# Substitutions at the interface of a minibinder with SixA

## The starting design

The starting design was a 64-residue minibinder, with a helix following its β-strands, that found no reliable resting place on its target, the phosphohistidine phosphatase SixA from Oleiharenicola lentus. None of these binders was made or assayed, so every structure and binding effect is a prediction.

Target sequence: MRRMTIYLIRHAHAVEGDDDARRPLSDKGRRQIRAMAKFLRRSGRLKTREFWHSPLERAKNTAALLAGDMELDAKLSEVAGVEPYANPATMAAKLKSIRRSVAVVGHEPHLSALATLLILGRAEHPVLVLKKGAVAALERKDGRWALRWQVSPKEIA

Starting binder sequence: SSSPYDATGFRLVSAEPVEYDENGKPKIVSFVFENKDGLRIELPSNEPSEEAIRALLREHLRPQ

Predicted complex (target, then binder):
Amino acid sequence: MRRMTIYLIRHAHAVEGDDDARRPLSDKGRRQIRAMAKFLRRSGRLKTREFWHSPLERAKNTAALLAGDMELDAKLSEVAGVEPYANPATMAAKLKSIRRSVAVVGHEPHLSALATLLILGRAEHPVLVLKKGAVAALERKDGRWALRWQVSPKEIA
Amino acid sequence: SSSPYDATGFRLVSAEPVEYDENGKPKIVSFVFENKDGLRIELPSNEPSEEAIRALLREHLRPQ
Repeated sequence: MRRMTIYLIRHAHAVEGDDDARRPLSDKGRRQIRAMAKFLRRSGRLKTREFWHSPLERAKNTAALLAGDMELDAKLSEVAGVEPYANPATMAAKLKSIRRSVAVVGHEPHLSALATLLILGRAEHPVLVLKKGAVAALERKDGRWALRWQVSPKEIA
Repeated sequence: SSSPYDATGFRLVSAEPVEYDENGKPKIVSFVFENKDGLRIELPSNEPSEEAIRALLREHLRPQ
């Protein structure tokens, strides 16, 4: 099996509000996504058009705006098990079972726990942290996972 | 740094420009780091100084 890459994406900056599930992206969040889309499009580093996102609006909107600004003909799917405090084992099992690259748009602390579980076999004591709007690429080769790169909006603005 | 590894357990092993500005000057440089276990990571950045990149590393990785 050739190398396969998955992408973990933390939703961009969102407006504060009482209804957490419906908090929209802020103007800052939209700028973050535009910067990331420009970098990822120019560099060719994001090599998938399939986006799985949490049911929270800020994650859905991050997926939609990122794919749109990258000019991808993308398939967006809402998935369970990627909310902020979801058990990382659920999504880890799903990612281990597929043979195609996908982008997962979600939240901390779940994303760092998920990445750590894939890479090290344990979810506690995270190996990496994703900033809002950041993308981390995890490569699977011969059943083993490794972090290949991470970029956040600040570093490419 | 006099140490081959900083507090995160990673050291810089390569740097390569990956995006250029309109004058042909490197705008974004990809830095590759490696830890004691041979884990390699790439951190693209618009601030190429080694000190800025060490701060970037600490912001994205947890101590081993």

Each candidate was built on the best design so far and compared with it. All substitutions were in the binder.

## The binder's C-terminal end

The first candidate carried p.Arg62Lys, exchanging positive side chains at a tail position with no assignable partner. The change was predicted to hurt binding and was dropped. The complex remained ill-defined, offering no structural explanation.

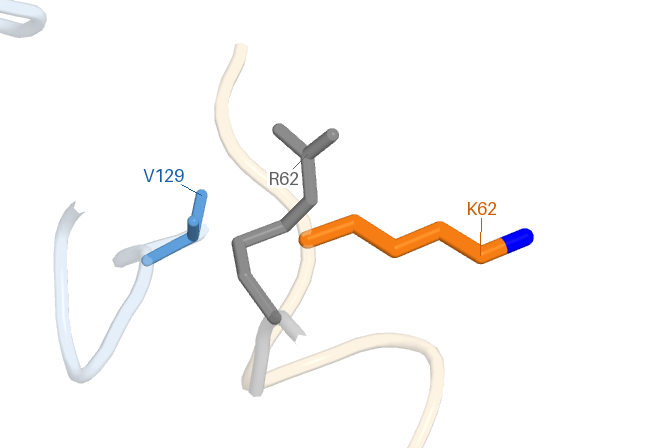
The p.Arg62Lys site near target Val129, with the old binder overlaid on the new pose, the old side chain gray, the new one orange and target residues blue. Each close-up shows one of several predicted models, with close polar atoms joined by dashes; the text counts only contacts that most of the models share.

The next candidate paired p.Arg62Lys with p.Glu59Gln, removing a negative charge from the helix, where contacts were equally unknown. Its modelled association was disfavored relative to the starting design, and its placement stayed uncertain.

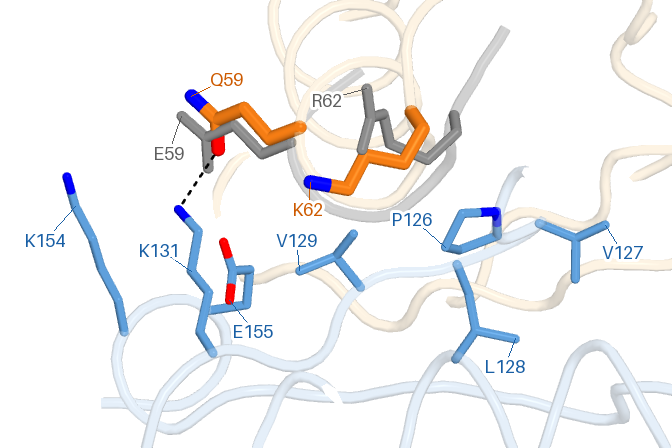
The p.Arg62Lys and p.Glu59Gln sites with target Pro126 to Val129, Lys131, Lys154 and Glu155.

## The binder's strands and flanking segments

In the loop after the third strand, p.Asn46Ala removed an amide with no known partner. The computed verdict was destabilizing for binding, again without a dependable pose to show why.

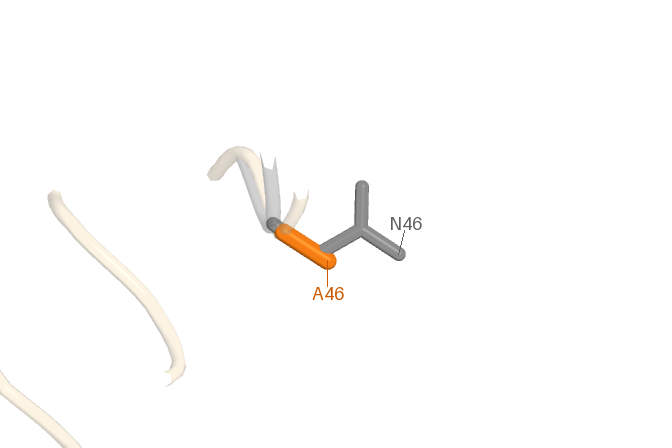
The p.Asn46Ala site, old binder overlaid on the new pose, with no target residue close enough to draw.

Another candidate combined p.Ile28Leu in the second strand with p.Ser45Asp in the third, neither at an established contact. Following these substitutions, the complex showed impaired predicted binding and stayed unresolved.

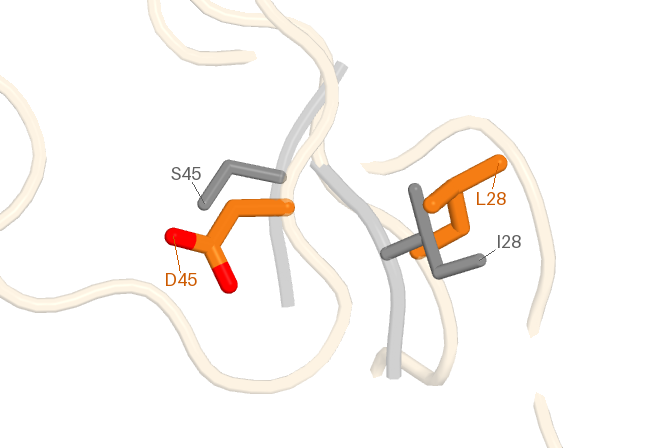
The p.Ile28Leu and p.Ser45Asp sites, old binder overlaid on the new pose, with no target residue in range.

Within the still unplaced third strand, p.Glu42Lys reversed a charge and p.Pro44Leu replaced a rigid ring. Their joint effect on modelled binding was unfavorable, and no interface emerged to separate their contributions.

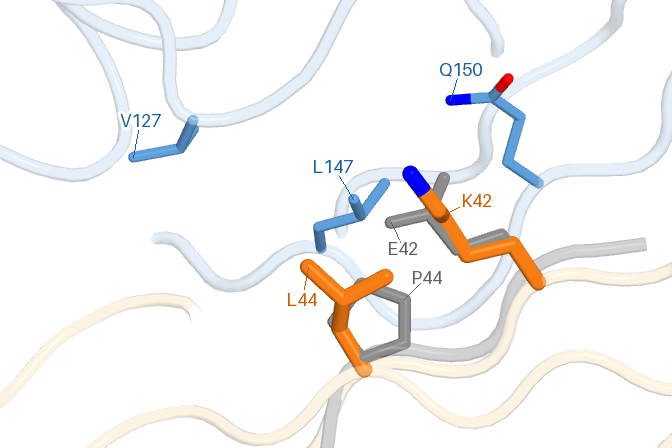
The p.Glu42Lys and p.Pro44Leu sites, old binder overlaid on the new pose, with target Val127, Leu147 and Gln150.

Next, p.Ser30Tyr enlarged a second-strand residue and p.His60Gln altered the end of the helix, both without known partners. Carrying these, the binder was expected to bind worse than the starting design, and its position remained doubtful.

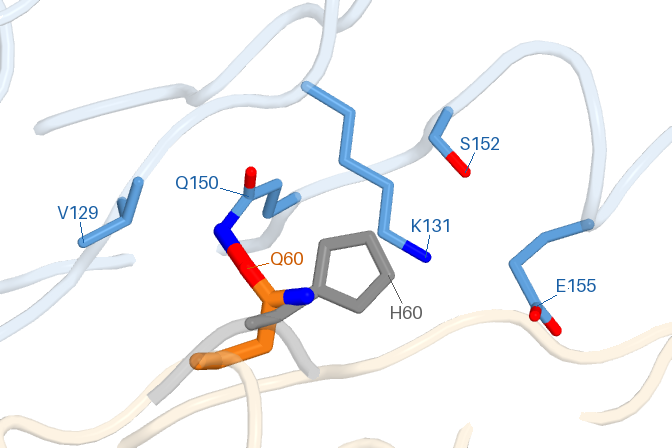
The p.His60Gln site with target Val129, Lys131, Gln150, Ser152 and Glu155.

The substitution p.Leu56Phe put an aromatic ring in the helix, replacing a leucine whose contacts were undetermined. It was predicted to be roughly neutral for binding, left the pose unsettled and was not retained.

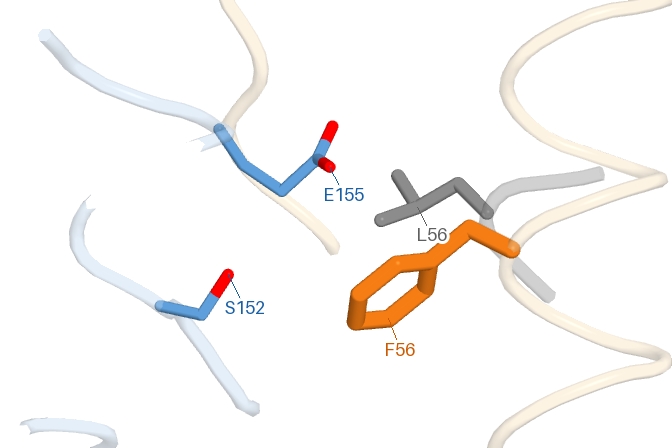
The p.Leu56Phe site with target Ser152 and Glu155.

In the first strand, p.Glu19Gln neutralized an acid with no identifiable partner. The computed association was weaker than that of the starting design. The charge may have mattered, but no trustworthy structure showed how.

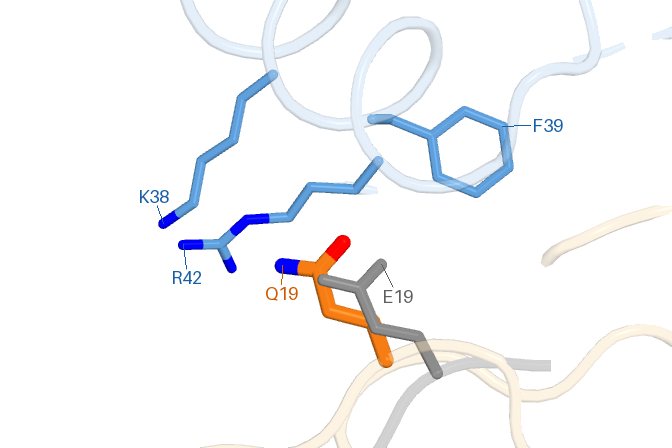
The p.Glu19Gln site with target Lys38, Phe39 and Arg42.

Back in the unplaced tail, p.Arg62Ala cut the side chain to a methyl group. This was modelled as destabilizing for binding, for reasons the uncertain complex did not reveal.

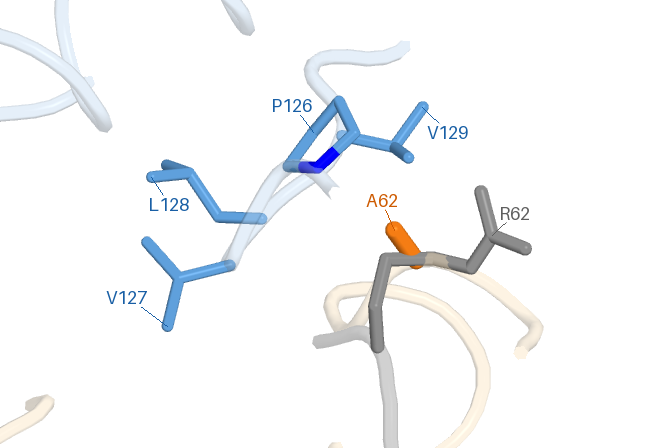
The p.Arg62Ala site with target Pro126 to Val129.

One candidate joined p.Ser30Gln and p.Glu42Phe in the strands with p.Asn46Glu in the loop, all at sites lacking defined contacts. Predicted binding was impaired, and the binder still did not settle.

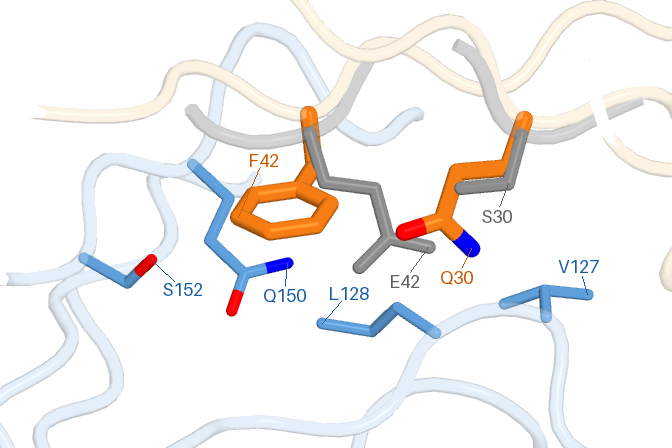
The p.Glu42Phe and p.Ser30Gln sites, old binder overlaid on the new pose, with target Val127, Leu128, Gln150 and Ser152.

The same unplaced region then received p.Ser30Lys, p.Arg40Met and p.Asn46Asp. Their net effect on computed binding was about nil, with no clearer pose, so the starting design remained the best design so far.

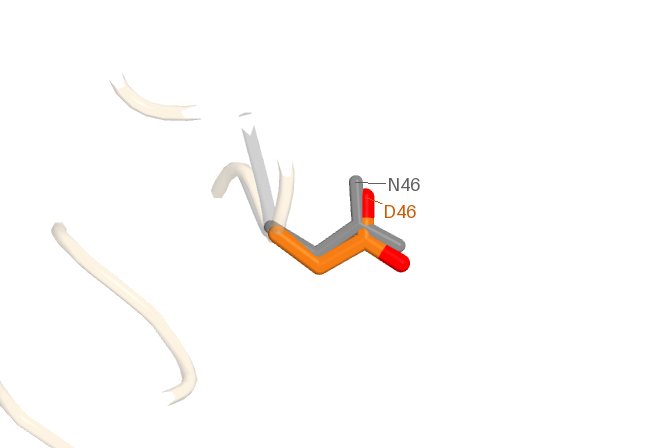
The p.Asn46Asp site, old binder overlaid on the new pose, with no target residue nearby.

## The binder's third strand, helix and tail

The following candidate shortened a third-strand acid through p.Glu42Asp and enlarged a tail residue through p.Leu61Phe. Neither original residue had an assignable partner. Carrying both, the binder was predicted to bind better, and it became the best design so far.

A defined interface now appeared. Binder Asp42 formed a salt bridge with target Arg45, rested against target Trp149 and made backbone hydrogen bonds with target Arg148 and Gln150, as in pairing between β-strands. Binder Phe61 lay against target Val127 and Leu147. Strand pairing beside a hydrophobic anchor plausibly fixed the orientation, although neither substitution was tried alone.

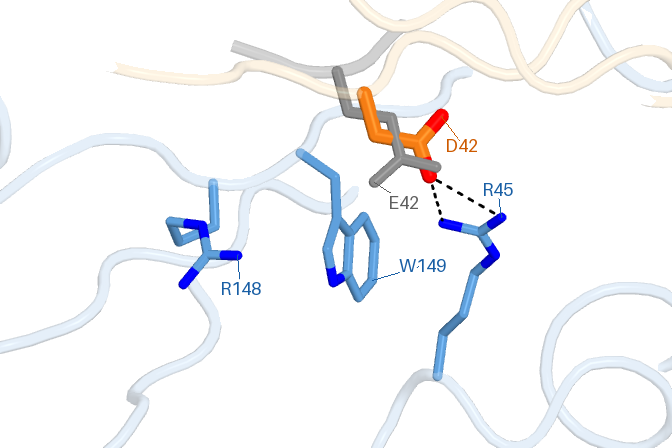
The p.Glu42Asp site with target Arg45, Arg148 and Trp149.

Further along the tail, p.Pro63Tyr replaced a proline that made no lasting contact with SixA. The change was predicted to help binding and was carried forward. The pose shifted, and binder Tyr63 met Leu120 in a target helix and Val127 in a target loop. Its ring probably covered more of the hydrophobic patch already engaged by binder Phe61.

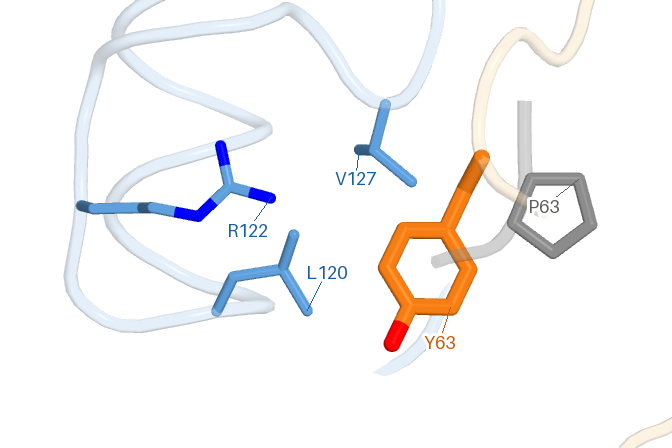
The p.Pro63Tyr site with target Leu120, Arg122 and Val127.

The next candidate combined p.Ile53Ala and p.His60Arg in the helix with p.Arg62Tyr in the tail. Binder Ile53 had no persistent target contact, His60 only grazed target Val127, Leu128, Val129 and Gln150, and Arg62 made a backbone hydrogen bond with target Val127. The modelled association was strongly favored over the best design so far, and all three substitutions were kept.

Binder Arg60 formed a salt bridge with target Glu155, lay against target Lys131 and bonded backbone to backbone with target Val129. Binder Tyr62 preserved the backbone bond and added packing against target Val127 and Val129, while Ala53 still had no steady partner. Elsewhere, binder Glu19 gained a salt bridge with target Arg42. Arginine's reach and charge and tyrosine's broad ring both seemed suited to this surface, but the gain could not be divided among the substitutions.

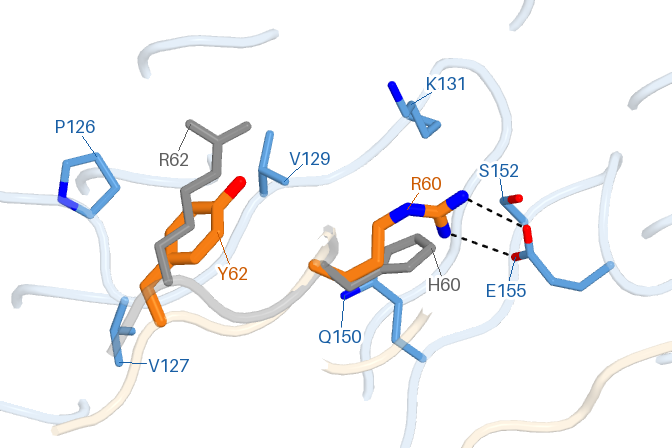
The p.His60Arg and p.Arg62Tyr sites with target Pro126, Val127, Val129, Lys131, Gln150, Ser152 and Glu155.

## The binder's sheet and neighbouring helix and tail positions

Two strand isoleucines were then changed by p.Ile28Val and p.Ile41Leu. Binder Ile28 had touched target Phe39 and Ile156, and Ile41 had touched target Leu147. The pair was computed to be strongly destabilizing for binding and was discarded. Binder Val28 retained target Ile156 but lost Phe39, Leu41 still met target Leu147, and binder Arg60 gained a hydrogen bond to target Ser152. The shorter valine may have left a gap, though leucine's different branching could also have contributed.

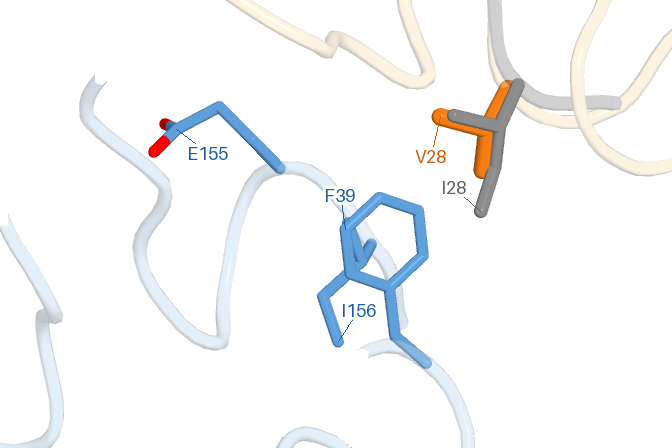
The p.Ile28Val site with target Phe39, Glu155 and Ile156.

Another candidate carried p.Glu19Met, p.Leu56Phe and p.Tyr62Leu. These replaced, respectively, the salt-bridge partner of target Arg42, a helix residue resting on target Glu155, and the ring covering target Val127 and Val129. Predicted binding was severely impaired, and the substitutions were dropped.

Binder Met19 contacted target Phe39 and Arg42 but could form no salt bridge. Leu62 kept its backbone bond and its contact with target Val129 but lost the packing against Val127. Phe56 stayed on target Glu155, and binder Arg60 gained contact with target Gln150. The lost charge pair and reduced tail coverage were the likeliest causes, particularly as p.Leu56Phe alone had been about neutral, albeit in a binder without a settled pose.

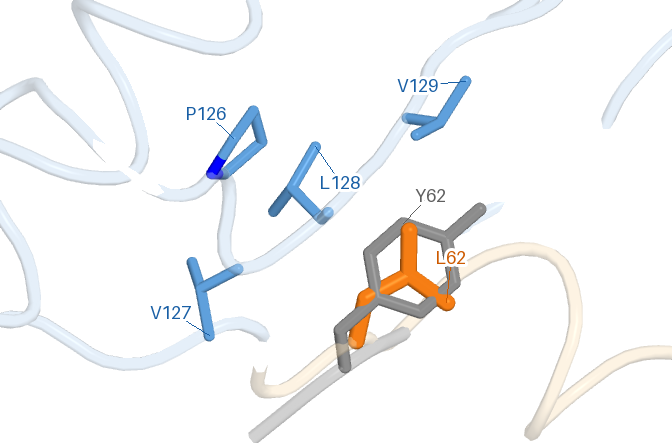
The p.Tyr62Leu site with target Pro126 to Val129.

The substitutions p.Val18Gln and p.Leu43Asn made two hydrophobic strand residues polar. Binder Val18 had only brushed target Arg45, and Leu43 had only brushed target Gln150. The effect on modelled binding was strongly unfavorable, and neither was kept.

Binder Gln18 touched target Phe39 and hydrogen-bonded to target Arg45, Asn43 remained marginal, and binder Arg60 gained a hydrogen bond to target Ser152. However, binder Asp42 lost its contact with target Trp149 and its backbone bond to Gln150, and binder Pro44 left target Val151. The substitutions may have disturbed the binder's sheet, loosening the strand pairing by more than the new contacts could repay.

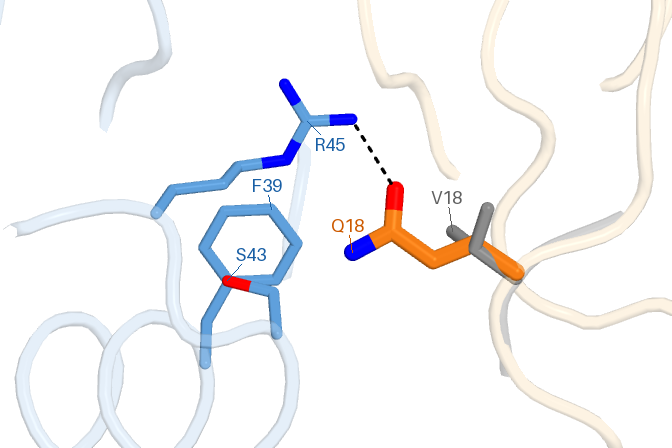
The p.Val18Gln site with target Phe39, Ser43 and Arg45.

## The complete interface

The best design overall carried p.Glu42Asp, p.Ile53Ala, p.His60Arg, p.Leu61Phe, p.Arg62Tyr and p.Pro63Tyr. It had a confidently modelled interface and was predicted to bind far better than the starting design.

Final binder sequence: SSSPYDATGFRLVSAEPVEYDENGKPKIVSFVFENKDGLRIDLPSNEPSEEAARALLRERFYYQ

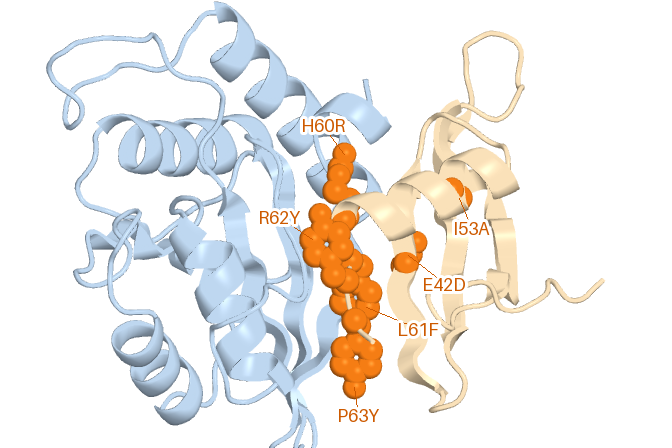
The whole final complex, with the target pale blue, the binder pale orange and side chains differing from the start as orange spheres.

## What SixA wants from a binder

The predictions favored a binder strand paired with target Arg148 to Gln150, with a short acid at binder position 42 facing target Arg45. Around it, binder Ile41 met target Leu147, Ile28 met target Phe39 and Ile156, and Pro44 met target Phe39 and Val151. Binder Asn46 hydrogen-bonded to the target backbone at Lys154, Glu155 and Ala157.

They also favored aromatic residues at binder positions 61 to 63, covering target Leu120, Val127, Val129 and Leu147. Complementary charges completed the site, with binder Glu19 facing target Arg42 and binder Arg60 facing target Glu155, which binder Leu56 also touched.

The predictions argued against shrinking binder positions 28 or 62, removing the charge at 19, and making 18 and 43 polar, even though those two scarcely touched SixA. Most of this evidence came from combined substitutions, so it applies more firmly to the combinations than to any single residue.